Scientist: The target is Elongation factor 1-beta: MGMVAMTYKLNPNSEVEDINAESIAEAVKSLASDSYDIQAVDVKPLAFGLKFVQVHVVMSDKEGGLSDAFEEKMSLIHGVGEIEVLSMGLL

The starting antibody Fv, numbered sequentially along each chain, is: VH: EVQLVESGGGLVQPKGSLKLSCAASGFILRHFNMNWVRQAPGKGLEWVARILMKYRGYVTYYADSVKDRFTISRDDSQSMLYLQMNNLKTEDTAMYYCVRMSDGYWGQGTSVTVSS VL: DIQMTQSPASLSASVGETVTITCRASGNIDNALAWFQQKQGKSPQLLVYNGNNLADGVPSRFSGSGSGTQYSLKINSLQPEDFGSYYCQHFYKYPYTFGGGTKLEIK

Folding the sequences together gives this model.
Amino acid sequence: MGMVAMTYKLNPNSEVEDINAESIAEAVKSLASDSYDIQAVDVKPLAFGLKFVQVHVVMSDKEGGLSDAFEEKMSLIHGVGEIEVLSMGLL
Amino acid sequence: EVQLVESGGGLVQPKGSLKLSCAASGFILRHFNMNWVRQAPGKGLEWVARILMKYRGYVTYYADSVKDRFTISRDDSQSMLYLQMNNLKTEDTAMYYCVRMSDGYWGQGTSVTVSS
Amino acid sequence: DIQMTQSPASLSASVGETVTITCRASGNIDNALAWFQQKQGKSPQLLVYNGNNLADGVPSRFSGSGSGTQYSLKINSLQPEDFGSYYCQHFYKYPYTFGGGTKLEIK
């Protein structure tokens, strides 16, 4: 099975006032498709009242660029700043 | 406030070289992927190059039309993005934009004219 | 490479009309698609991302739709500030190609 599990941390964008992490989480859930099997989206505390969004997603490892495209889709969501890869695992 | 300010454009002869700069402010550059996009006079937009952020290893990608002639690079400590353009051709004449696709930020552009 | 075929290349319309611009991708792009507006002499501005999401501050008279290979930008009740050029771009896989553009002019 040529699948990869990715765990991302979506940090808040410091350029945006009053970031709504729950809205970001809902927007990420809407990215689910035949290419992206979203397993979990969680809002977690960061520091000083800020929050981040953690995303668990499964995608094929056979087509180049699927993770780049998914990361770009998330980066376009209002309020998303730095996207970190916390883990990557072959399934 | 996010700002992207391009510079370094000008008039250059065919087969010449030019290096474009983009000064980024209002955000931490190392956290974002960056692109160059160009627009020939009176024409549409053309994606030119992309460089991934530090966590993605600064990997670079190029349009076929510029591959092996252009080099995208960055200096995150100075908050600068660059485009080194070598062996320039008249079809490289365009406005060159520095672009952060995240939240859709574009600079004002810098003009490059390649002419004899 | 995925090519974007944008139509029409130019369009004349009056204030208050509704217009639709289309982009067709030569292969599936899975909503990895953005729409931009460029007013004459200015940099492009993001209108729609991920196929159908409005960028922050974009009026609700703009909407994106589509899936797979077929995508549309609809502008309801055109305003004077809507005239200019429009471009689609995919970001599904490299290269990140643009459509050829649509020039929207006042009739």

Colleague: All structures and outcomes here are computed predictions, and none has been measured.

Scientist: What does light-chain N50M do? This CDR-L2 asparagine rests against target K73 and hydrogen-bonds to its backbone.

Colleague: Predicted affinity decreases sharply, and no reliable pose emerges. Methionine is longer and cannot donate that hydrogen bond, which may explain the loss.

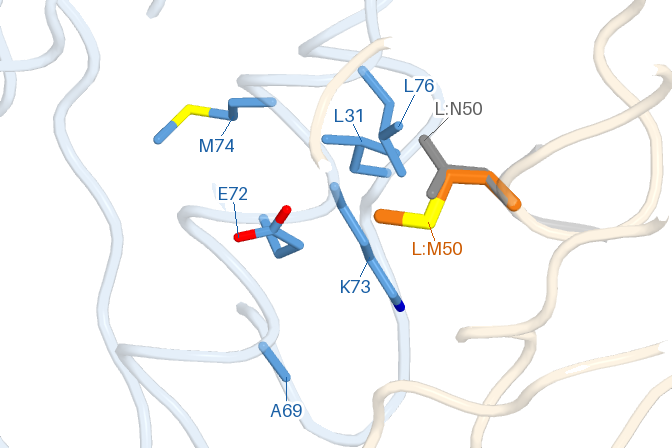
Light-chain N50M overlaid on the earlier pose near target K73 and L76, with the old side chain gray, the new one orange and the target blue. Each close-up shows one of several predicted models, with close polar atoms joined by dashes; the description keeps to bonds found in a majority of the models.

Scientist: And light-chain D30Y? In CDR-L1, D30 hydrogen-bonds to target S33 and S35, and holds K73 through a salt bridge and a backbone hydrogen bond.

Colleague: It is a poorer predicted binder, with an uncertain placement. Tyrosine probably misses the charge that pairs with the lysine.

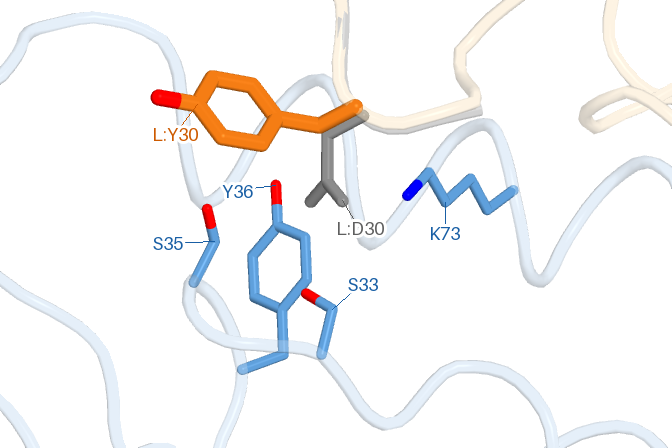
Light-chain D30Y overlaid on the earlier pose near target S33, S35 and K73.

Scientist: Suppose light-chain D30V comes with heavy-chain L52F, where the CDR-H2 leucine just grazes target D68?

Colleague: The pair underperforms badly in silico and gives no dependable pose. Valine also removes the charge facing K73, though the phenylalanine may share the blame.

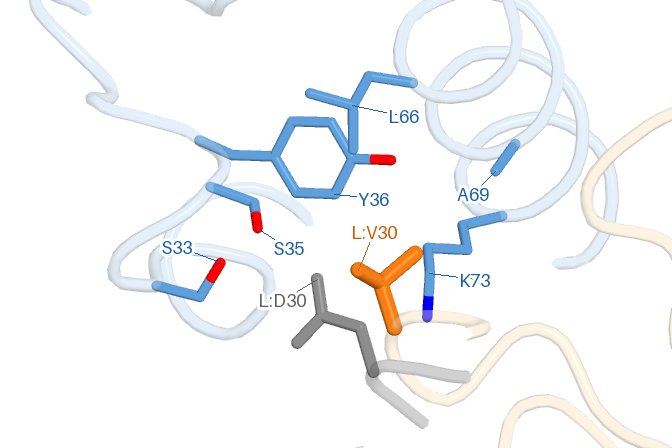
Light-chain D30V near target S33, S35 and K73.

Scientist: How about heavy-chain G26L/D103H? G26 in CDR-H1 brushes target E15, and D103 in CDR-H3 hydrogen-bonds to N13.

Colleague: Predicted affinity increases greatly, making this the reference. L26 still only brushes E15, while H103 hydrogen-bonds to the backbone of target S75 and I77. Heavy-chain Y55 gains contact with target E84 and V85, including a backbone hydrogen bond, and heavy-chain H31 loses its bond to E82. Histidine can donate to backbone carbonyls where aspartate cannot, a plausible benefit, but neither mutation is tested alone.

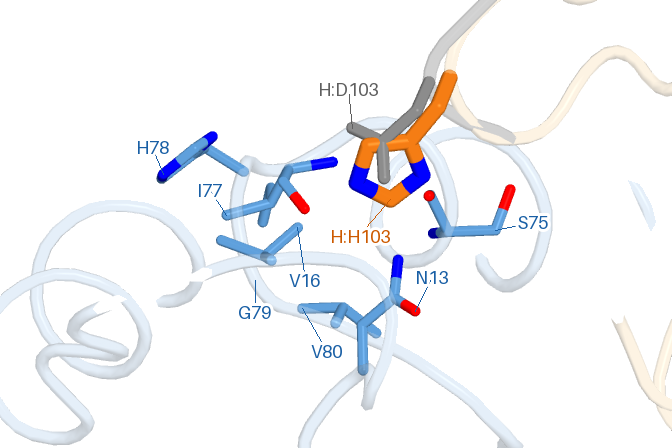
Heavy-chain D103H near target N13, S75 and I77.

Scientist: What about heavy-chain R56Q with light-chain Y49V? R56 in CDR-H2 forms salt bridges with target D68 and E71. The framework Y49 lies against L76 and I77 and hydrogen-bonds to the L76 backbone.

Colleague: That is computed to be very unfavorable, with no convincing pose. Losing either the positive charge or the ring's broad nonpolar surface could be responsible.

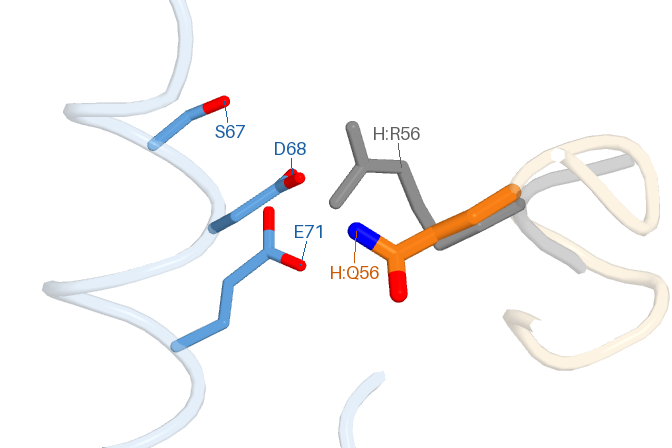
Heavy-chain R56Q overlaid on the earlier pose near target D68 and E71.

Scientist: And light-chain Y49W/N50S, changing the neighbors that hold target L76, I77 and K73?

Colleague: It is far inferior by the score. W49 covers all three, but S50 hardly reaches K73, and both backbone hydrogen bonds disappear. Light-chain D30 loses its salt bridge, and heavy-chain Y55 trades target V85 for a bond to E82. Extra bulk apparently cannot replace those polar contacts.

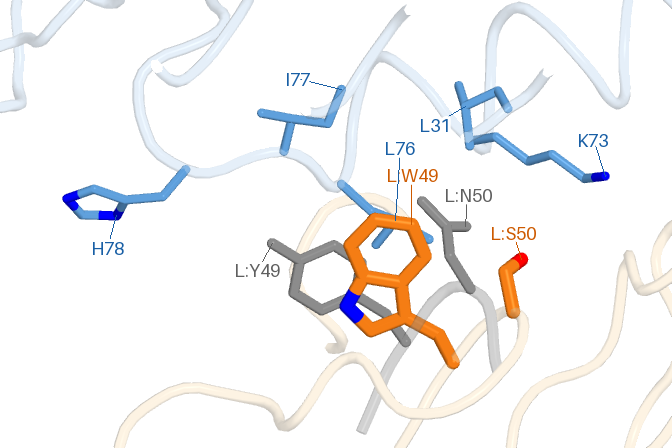
Light-chain Y49W/N50S near target K73, L76 and I77.

Scientist: Take heavy-chain S102V with light-chain Y94K. S102 in CDR-H3 sits against target S75 and hydrogen-bonds to its backbone, while Y94 in CDR-L3 hydrogen-bonds to D68.

Colleague: This is a much poorer predicted binder, without a settled pose. Valine lacks serine's hydroxyl, and lysine may not suit the site despite the nearby acid. Their effects cannot be separated.

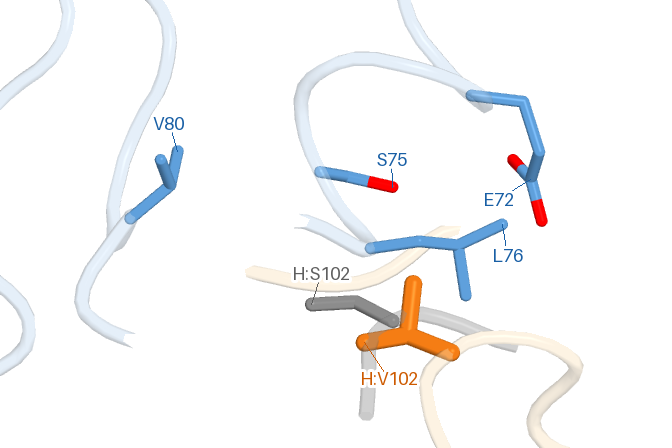
Heavy-chain S102V near target S75 and L76.

Scientist: What of heavy-chain F27L with light-chain K93L? F27 in CDR-H1 skims target E15, and K93 in CDR-L3 skims G64.

Colleague: The computed outcome is about level, so the reference stays. L27 has no lasting contact, and L93 leans on target E63. Light-chain Y92 loses its bond to E63, while Y94 settles against D68. Both mutated positions seem peripheral.

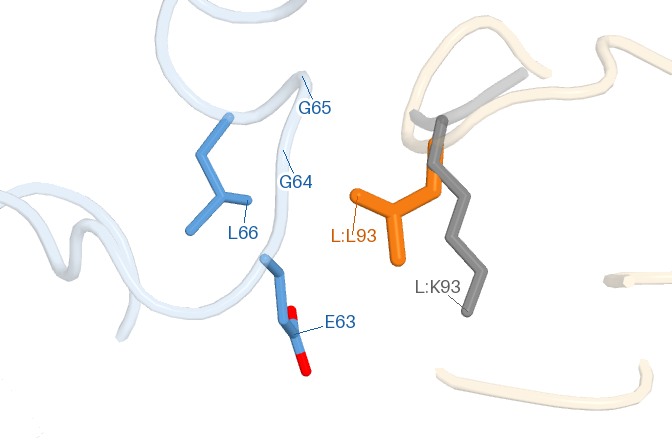
Light-chain K93L near target E63 and G64.

Scientist: And light-chain A32Y/Y92H? A32 in CDR-L1 lightly touches target K73. Y92 in CDR-L3 hydrogen-bonds to S35 and E63 and rests on L66.

Colleague: Predicted affinity decreases steeply, and the pose is unresolved. A large ring at 32 could crowd K73, or histidine could be a poor partner for L66.

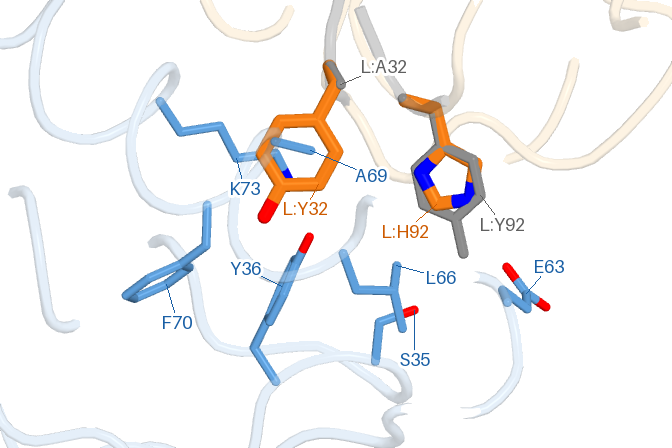
Light-chain A32Y/Y92H overlaid on the earlier pose near target S35, L66 and K73.

Scientist: What if heavy-chain H103D restores the aspartate, alongside light-chain F91H? H103 bonds to the target backbone at S75 and I77, and F91 in CDR-L3 lies across E72, K73 and L76.

Colleague: It underperforms heavily in silico, with no trustworthy pose. The starting design has a pose with D103, so the more polar ring at 91 may contribute too.

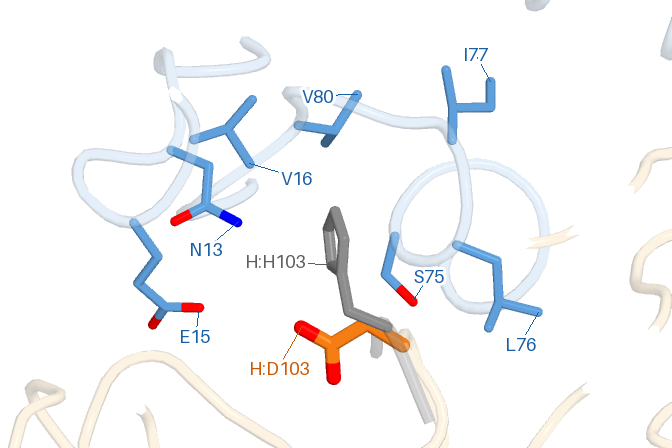
Heavy-chain H103D overlaid on the earlier pose near target N13, S75 and I77.

Scientist: How does light-chain Y49M fare alone, replacing the ring on target L76 and I77?

Colleague: It is far inferior by the score and cannot be placed reliably. Being hydrophobic seems insufficient here, and tyrosine's flat shape or hydroxyl probably matters.

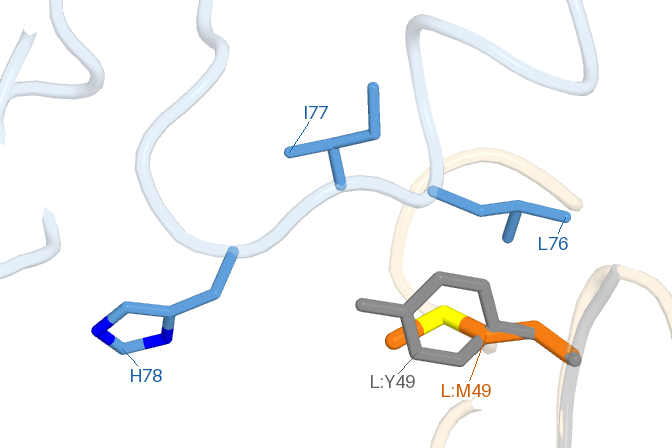
Light-chain Y49M near target L76 and I77.

Scientist: And light-chain F91Y, at the ring spanning target E72, K73 and L76?

Colleague: Predicted affinity is essentially unchanged, and F91 is retained. Tyrosine keeps E72 and L76 but not K73, suggesting that the shared ring does the main work.

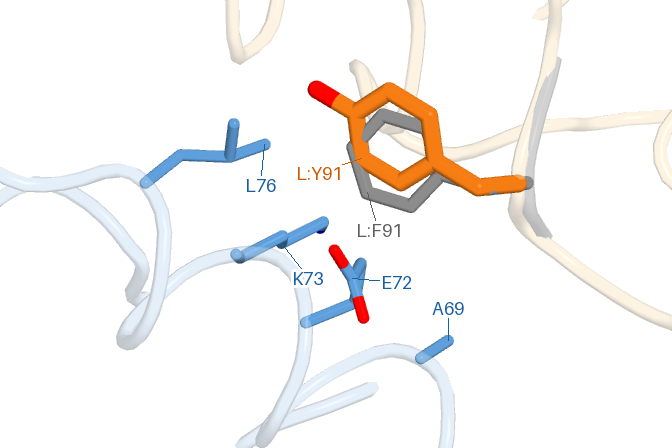
Light-chain F91Y near target E72, K73 and L76.

Scientist: What happens with light-chain D56Q? This CDR-L2 aspartate hydrogen-bonds to target H78.

Colleague: It outperforms the reference in silico and replaces it. Glutamine lies against H78, and light-chain Y49 loses its backbone hydrogen bond. The contacts don't clearly explain the gain, though shedding negative charge may help against this acidic target.

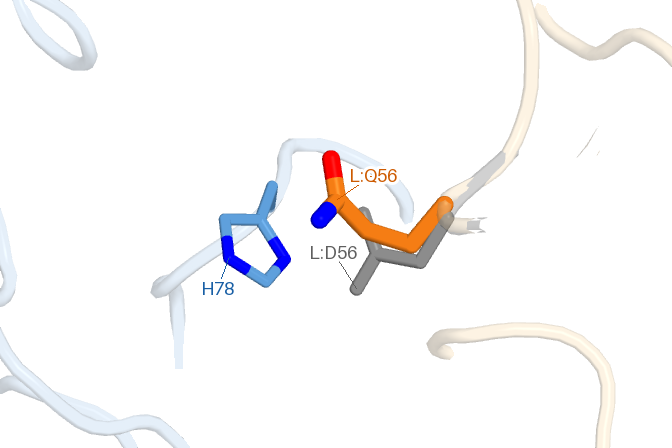
Light-chain D56Q beside target H78.

Scientist: Consider heavy-chain F27W with light-chain F91M. F27 now rests on target E15, and F91 still spans E72, K73 and L76.

Colleague: The combination is computed to be strongly unfavorable. W27 keeps E15, and M91 touches E72 and L76, as tyrosine does, so contacts alone don't account for it. Losing the ring at 91 or adding bulk at 27 might.

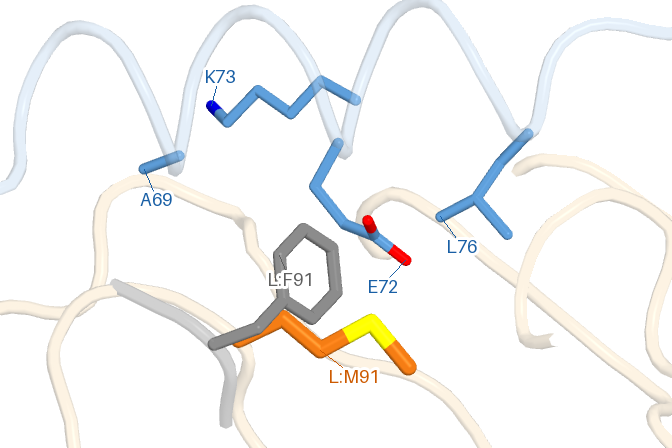
Light-chain F91M near target E72, K73 and L76.

Scientist: And heavy-chain F27D with light-chain Y92M? F27 meets target E15, while Y92 engages S35, E63 and L66.

Colleague: This is a better predicted binder and becomes the reference. D27 makes no stable contact, and heavy-chain I28 takes over at E15. M92 only grazes target S35, Y36, G65, L66 and A69, and heavy-chain H103 loses its bond to S75. These contacts offer no clear reason, and neither mutation can be credited alone.

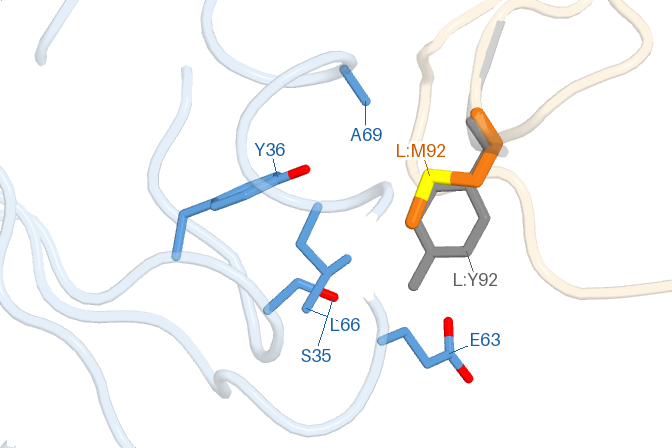
Light-chain Y92M near target S35, L66 and A69.

Scientist: What about light-chain N50S by itself, where asparagine holds the backbone of target K73?

Colleague: Predicted affinity decreases greatly. Serine only brushes K73 and L76. Heavy-chain N33 and R50 gain contacts with target E72, and light-chain D30 bonds to S35, without making up the loss. Serine is probably too short for the backbone bond, which methionine cannot supply either.

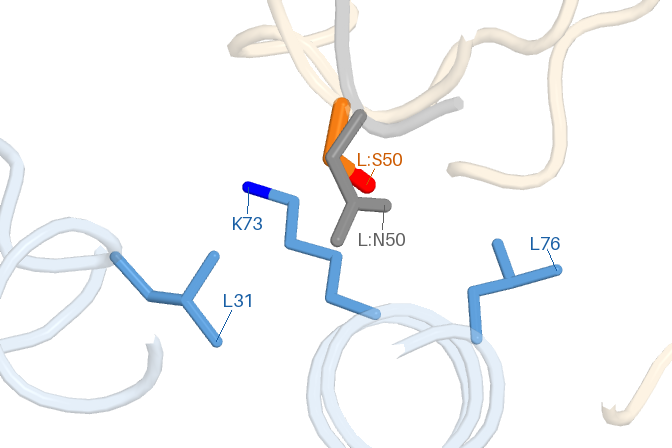
Light-chain N50S near target K73 and L76.

Scientist: Which design is best overall?

Colleague: The round 15 design, with heavy-chain G26L/F27D/D103H and light-chain D56Q/Y92M. It is a far better predicted binder than the start, with a confidently modelled interface: VH: EVQLVESGGGLVQPKGSLKLSCAASLDILRHFNMNWVRQAPGKGLEWVARILMKYRGYVTYYADSVKDRFTISRDDSQSMLYLQMNNLKTEDTAMYYCVRMSHGYWGQGTSVTVSS VL: DIQMTQSPASLSASVGETVTITCRASGNIDNALAWFQQKQGKSPQLLVYNGNNLAQGVPSRFSGSGSGTQYSLKINSLQPEDFGSYYCQHFMKYPYTFGGGTKLEIK

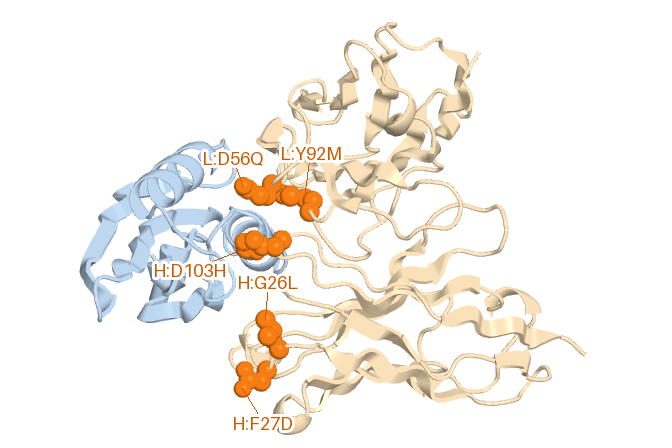
The final complex, with the target pale blue, the binder pale orange and the changed side chains as orange spheres.

Scientist: So what does this target want from a binder?

Colleague: The predictions favor a close fit along the target helix from D68 to L76. On the light chain, that means acidic D30 and the N50 amide at K73, Y49 over L76 and I77, phenylalanine or tyrosine at 91, and neutral Q56 beside H78.

On the heavy chain, the best model pairs R50, R56 and R100 with the acidic target residues E72, D68/E71 and E15. S102 bonds to the S75 backbone, H103 now touches H78 and bonds to the G79 backbone, and Y55 covers E84 and V85. None of these is tested alone.

Heavy-chain 27 and light-chain 92 and 93 accept some changes. The predictions argue against removing the charge at light-chain 30, giving up the ring at 49, or putting serine or methionine at 50.